# Interface mutations in a minibinder against a conserved protein

The starting design was a 66-residue minibinder that lay against its target through two helices and adjoining loops. The target is described only as a conserved protein, and the sequence used may be one domain of it. All structures and effects on binding described here were computed, not measured.

Target: MKDIKVWLTEKQLKRTAEILKERGYDVFLVENREEAKNIVLKLIPENATVGIGGSITIREIGVIEELEKRGNKVIHHWKEGLSPEEDLEIRRQELISDVFLSSVNALTFSGEIVNMEAIGNRVAAQIFGPKKVIVVVGRNKLVINLETAIWRIKNVVTPLNARRLRLELPCAEEGYCVDCNHPKRICRITTILEAPPARTPFTVILVNEDLGF

Starting design: QKKSPYGGYTEDELLLIFALEDLKDAAPSPEAYEKGFKSMMRSFYRYARRTGDEEAARRFLALLQQ

Predicted starting complex, target first:
Amino acid sequence: MKDIKVWLTEKQLKRTAEILKERGYDVFLVENREEAKNIVLKLIPENATVGIGGSITIREIGVIEELEKRGNKVIHHWKEGLSPEEDLEIRRQELISDVFLSSVNALTFSGEIVNMEAIGNRVAAQIFGPKKVIVVVGRNKLVINLETAIWRIKNVVTPLNARRLRLELPCAEEGYCVDCNHPKRICRITTILEAPPARTPFTVILVNEDLGF
Amino acid sequence: QKKSPYGGYTEDELLLIFALEDLKDAAPSPEAYEKGFKSMMRSFYRYARRTGDEEAARRFLALLQQ
């Protein structure tokens, strides 16, 4: 049974990669985070500015340090000591980078990219602003359909992020979505990409490894 | 539906079985699992109806009523 699941998972990754290509994305399928890092470094010019939306996935592949080391200007808001105004300004600047680098919250077997966000910069940058978008997608983000994508984000991703950020929200307390309408909810914006924005080169790096939430 | 090289299940049946297994493993509570299961079955029901697969539609509807 375990060998059958591994076989079907690999087959489904390949199938989803082909569907994404048919939808107009540039697609890479790699085995692990080291390969993902190497592809990202290859795809980003050395003179490019790089905006990075908040992403555990991007941190886990270790590419931020390599981009800074080789001299790319990296725009990200994971810095300590930022005032709220400084944080928001950095998020605005992520939108006008040469390349925007991020993860996604879920990817359906039929090639739909789904994100849910509180502030909006990460989803906005995937829609419009940067000259190029690159997303890195761990195997755990693949789900059978849109309904499961929304379910996973609300019941797995959002509660984990709320707890990680130490937010006093019902989902952080309970560990799953209780369909609240708390005034400080972080599940504020849901986007579904059916195809890349018509005038923005958009690369999807699928990784046969679990990354992020 | 294509036959799998493993057991008597088709590839589509294995896909569904593992999607449900993943849902159960990922769910942080029985309540979250039940919501996910019903959401998944409603989605499959709508697809079966849209594609004219009346037998699949009946099965998914029955699962929603459990």

Binder helix 1 covered target Ile4, Trp7 and Leu8 and formed salt bridges with target Lys5, Lys11 and Arg15. The following loop rested near target Trp151 and Tyr176, and helix 2 ran past target Ile144, Glu147 and Thr148. Each binder mutant was compared with the reference, the best design up to that point.

## The two helices

F18Q weakened predicted binding. Binder Phe18, in helix 1, had nestled among target Met1, Ile4, Lys5 and Leu8, whereas the mutant could not be placed reliably. A polar amide probably suited this largely nonpolar patch poorly, and the starting design remained the reference.

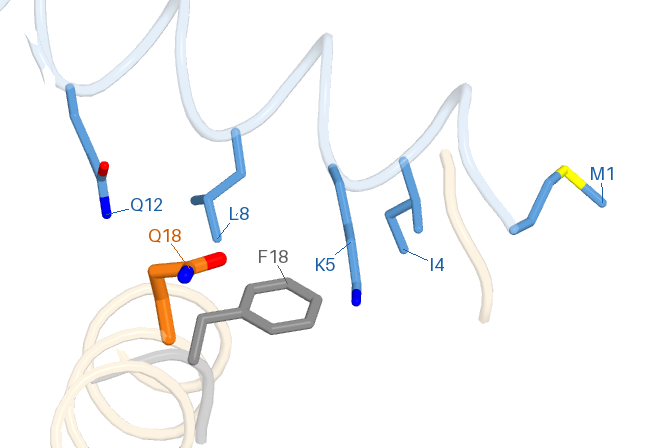
F18Q beside target Met1, Ile4, Lys5 and Leu8, with the old side chain in gray, the new in orange and target residues in blue. In every panel, a dashed line is a polar contact in that particular model; a bond that most other predictions lack is treated as absent in the text.

R49K was predicted to be neutral and was not kept. Binder Arg49, in helix 2, had no lasting contact with the target, and lysine preserved its charge, although the mutant's binding mode was uncertain.

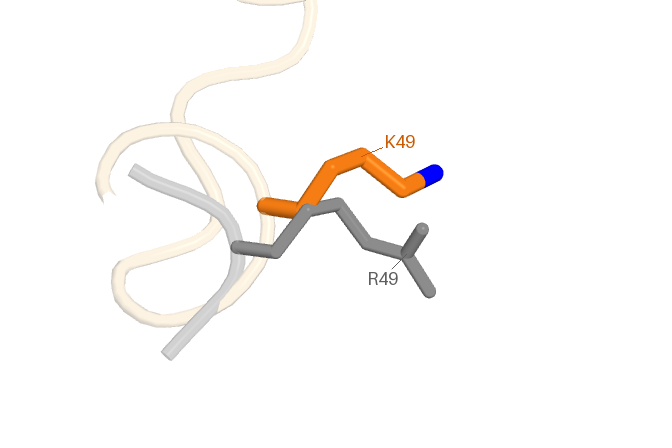
R49K, with no target residue near enough to be drawn.

F44Y+Y47M gave a poorer predicted binder. In helix 2, binder Phe44 had leaned on target Ile144, while binder Tyr47 had no consistent partner. The mutant yielded no dependable model of the complex and was discarded, with neither mutation identifiable as the cause.

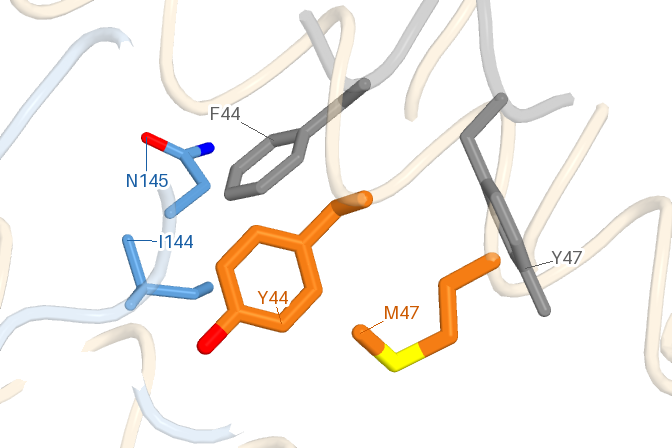
F44Y+Y47M near target Ile144 and Asn145.

S4T+F44Y was predicted to be deleterious and was also dropped. Binder Ser4, in the N-terminal loop, had not engaged the target steadily, and the mutant's placement was again doubtful. The tyrosine shared with the previous mutant was a possible cause, but neither pair isolated it.

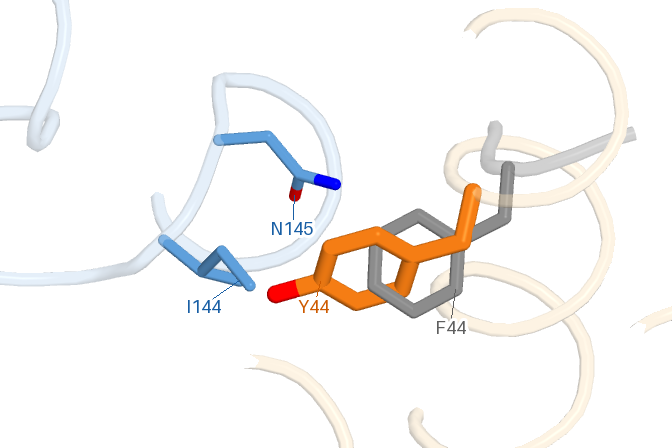
F44Y near target Ile144 and Asn145, with the mutant superposed on the earlier design's pose.

With F18V+S39I, predicted binding was stronger. Binder Val18 retained contact with target Lys5 and Leu8 but not Met1 or Ile4, and binder Ile17 and Glu21 took up target Met1. In helix 2, Ser39 had only grazed target Glu147, whereas Ile39 sat against both it and target Trp151. Binder Arg42 gained a salt bridge to that glutamate as binder Ser43 lost its hydrogen bond to it. The new nonpolar packing plausibly helped, though the two mutations' contributions could not be separated. Both were carried forward.

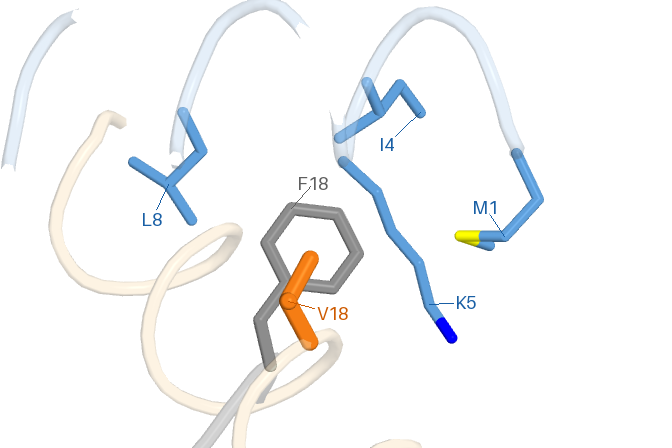
F18V with target Met1, Ile4, Lys5 and Leu8.

I39K made predicted binding much weaker. The isoleucine had lain against target Glu147 and Trp151, but with lysine no convincing complex emerged. Despite the nearby acid, the site seemed to favor a branched hydrocarbon over a flexible cation, and binder Ile39 stayed.

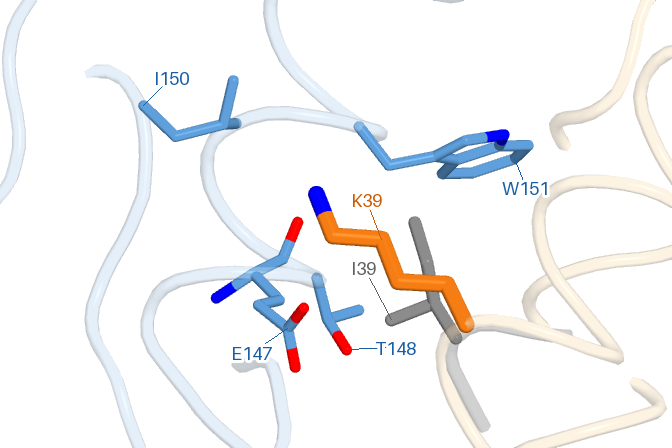
I39K near target Glu147, Thr148, Ile150 and Trp151, with the mutant superposed on the earlier design's pose.

## Helix 1 along the target's N-terminal helix

The L14M+E21D mutant was a poorer predicted binder and was set aside. Binder Leu14 had fitted against target Ile4 and Trp7, while methionine only brushed target Ile4 and Leu8. At binder position 21, contact with target Met1 gave way to a salt bridge with target Lys5. The ion pair apparently did not make up for the looser packing.

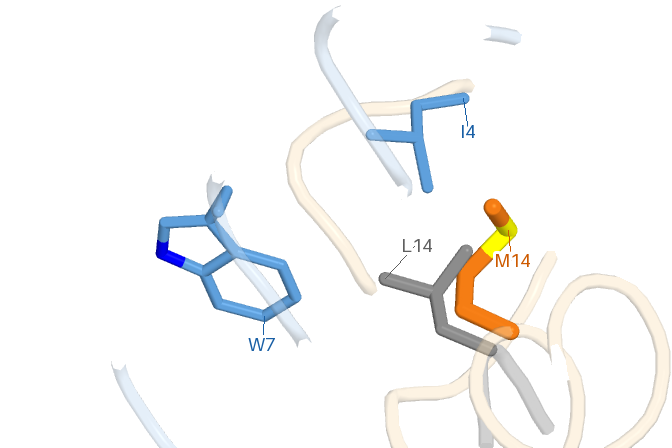
L14M beside target Ile4 and Trp7.

L15K left predicted binding essentially unchanged. Lysine kept the leucine's contact with target Leu8, lost that with target Phe109 and brought a positive charge near target Arg15. Its aliphatic stem may have partly replaced leucine, but the contacts did not fully explain the tolerance. Leucine was retained.

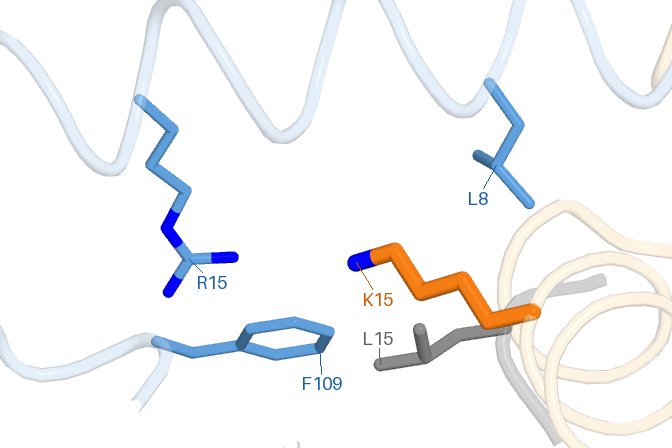
L15K among target Leu8, Arg15 and Phe109.

## The surfaces around target Trp151 and Phe109

M40Y was predicted to be beneficial. In helix 2, Met40 had touched target Ile144, whereas tyrosine lay against target Thr148 and Trp151. Binder Ser43 gained a hydrogen bond to target Thr148, and binder Phe44 and Tyr47 met target Ile144 and Phe109, respectively. The broad ring may have seated helix 2 better, outweighing losses such as that between binder Val18 and target Leu8. This mutant became the reference.

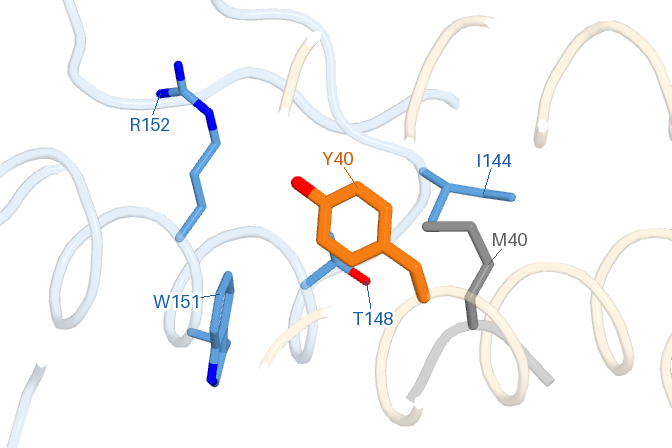
M40Y with target Ile144, Thr148, Trp151 and Arg152.

For E11Q+L15V, predicted binding was weaker. Binder Glu11, in helix 1, had contacted target Trp7 and formed salt bridges with target Lys11 and Arg15, but glutamine merely skimmed the surface. Binder position 15 switched from target Leu8 to Phe109. Lost charge pairing was a likely cause, although the valine may have contributed, and neither mutation was kept.

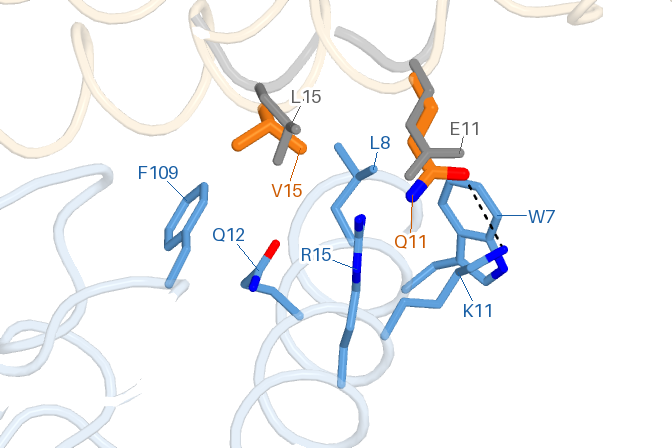
E11Q+L15V facing target Trp7, Leu8, Lys11, Arg15 and Phe109.

## The connecting loop and the start of helix 2

P28K had no appreciable effect on predicted binding and was not adopted. This loop proline had contacted target Asn155, Val156, Pro159, Leu160 and Gly175, with a backbone hydrogen bond to target Arg163. Lysine kept only target Gly175. New contacts from binder Val18, Ala27 and Ser29 to target Leu8, Trp151 and Tyr176, respectively, may have compensated.

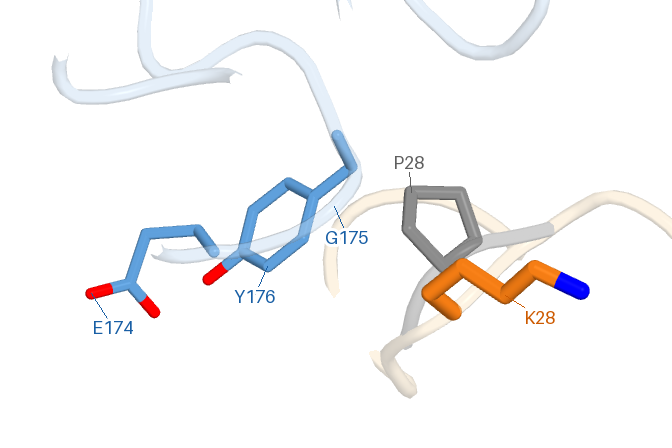
P28K near target Glu174, Gly175 and Tyr176, with the old binder superposed on the new pose.

The charge reversal K35E was predicted to be deleterious. Binder Lys35 had stretched along target Tyr176 and donated a hydrogen bond to the backbone of target Cys177. Glutamate lost both interactions and met target Trp151 instead. A carboxylate cannot serve as that donor, which may explain the result, and lysine was kept.

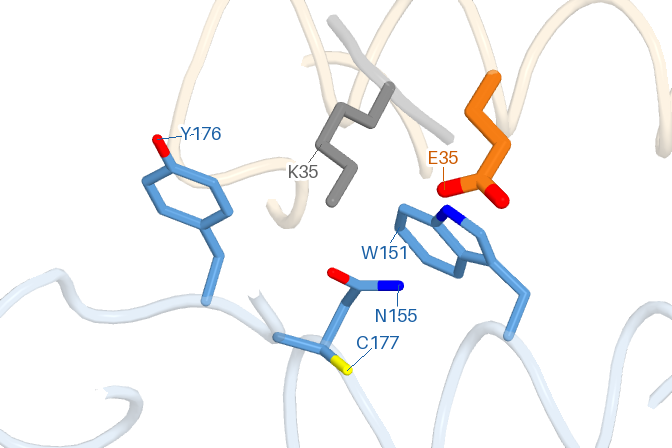
K35E with target Trp151, Asn155, Tyr176 and Cys177.

A32L produced a poorer predicted binder. Binder Ala32, early in helix 2, had only light contact with target Trp151, Asn155, Gly175 and Tyr176. Leucine engaged all but the glycine more fully, yet binder Pro28 lost target Asn155 and Val156. The extra bulk may have displaced the neighboring loop, and the reference stood.

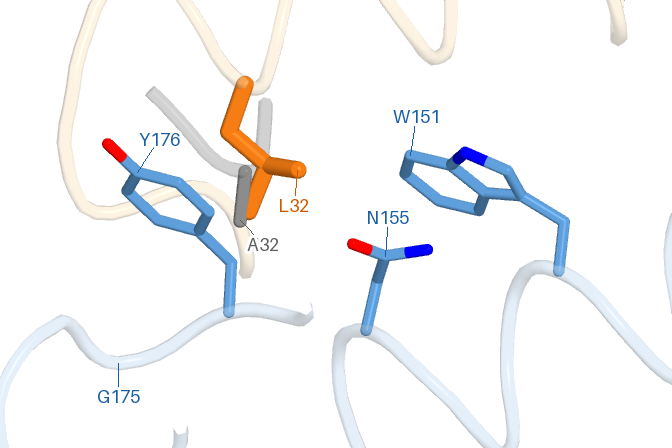
A32L among target Trp151, Asn155, Gly175 and Tyr176.

## Helix 2 at target Ile144

F44V was predicted to be strongly deleterious and was rejected. Binder Phe44 had rested on target Ile144, whereas valine, probably too short to reach, made no persistent contact. Distant contacts also shifted, with binder Tyr6 leaving target Asp3, which suggested a wider change in how the binder sat.

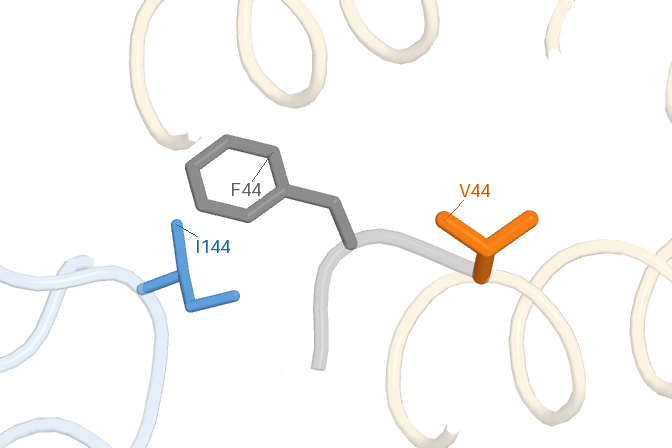
F44V opposite target Ile144.

With F44Y alone, predicted binding was much stronger, and the mutant became the reference. Tyrosine preserved the ring's contact with target Ile144. Binder Val18 regained target Leu8, while binder Tyr6 and Glu11 lost target Asp3 and Trp7, respectively. These modest changes did not account for the size of the gain. The earlier pairs containing F44Y may have fared differently because of their partner mutations, or because they lacked binder Val18, Ile39 and Tyr40.

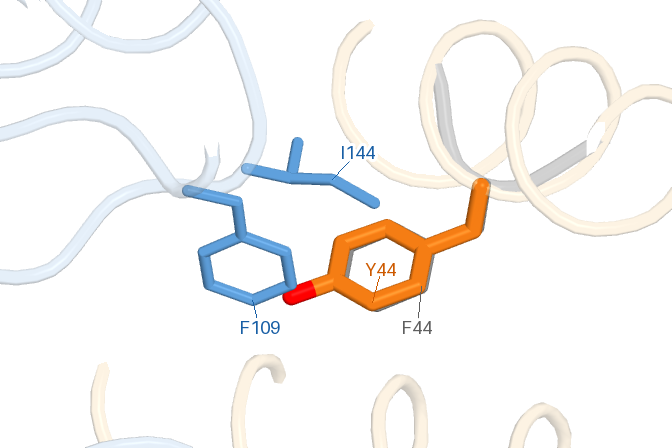
F44Y with target Phe109 and Ile144.

## The interface as a whole

The best design overall carried F18V+S39I+M40Y+F44Y. It was a far better predicted binder than the starting design, and its interface was modelled with confidence.

Final design: QKKSPYGGYTEDELLLIVALEDLKDAAPSPEAYEKGFKIYMRSYYRYARRTGDEEAARRFLALLQQ

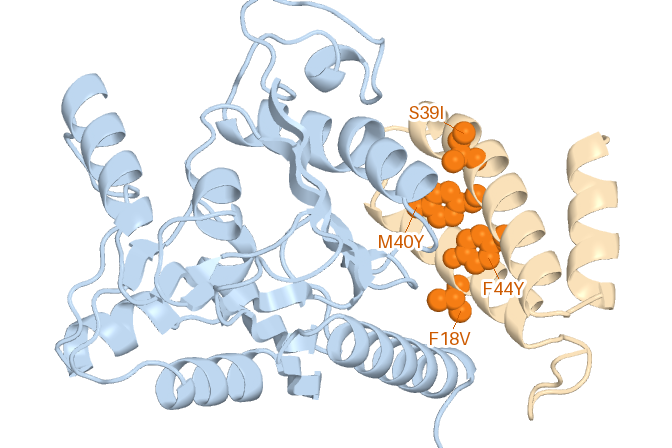
The final complex, with the target in pale blue, the binder in pale orange and side chains that differ from the start as orange spheres.

On binder helix 2, the predictions favored Ile39 and Tyr40 against target Trp151, and an aromatic ring at position 44, preferably tyrosine in this background, against target Ile144. Binder Arg42 and Arg46 bordered this patch, paired with target Glu147. On helix 1, the favored designs set nonpolar Leu14 and Val18 against target Ile4 and Leu8, with acidic binder Glu11 and Asp22 meeting target Lys11, Arg15 and Lys5. Near target Tyr176, the predictions preferred a small residue at binder position 32 and lysine at 35, while positions 15 and 28 tolerated lysine without gain. The choices they disfavored in the binder were glutamine at 18, leucine's bulk at 32, an acid at 35, lysine at 39 and a short side chain at 44, along with, less certainly, loss of the negative charge at 11.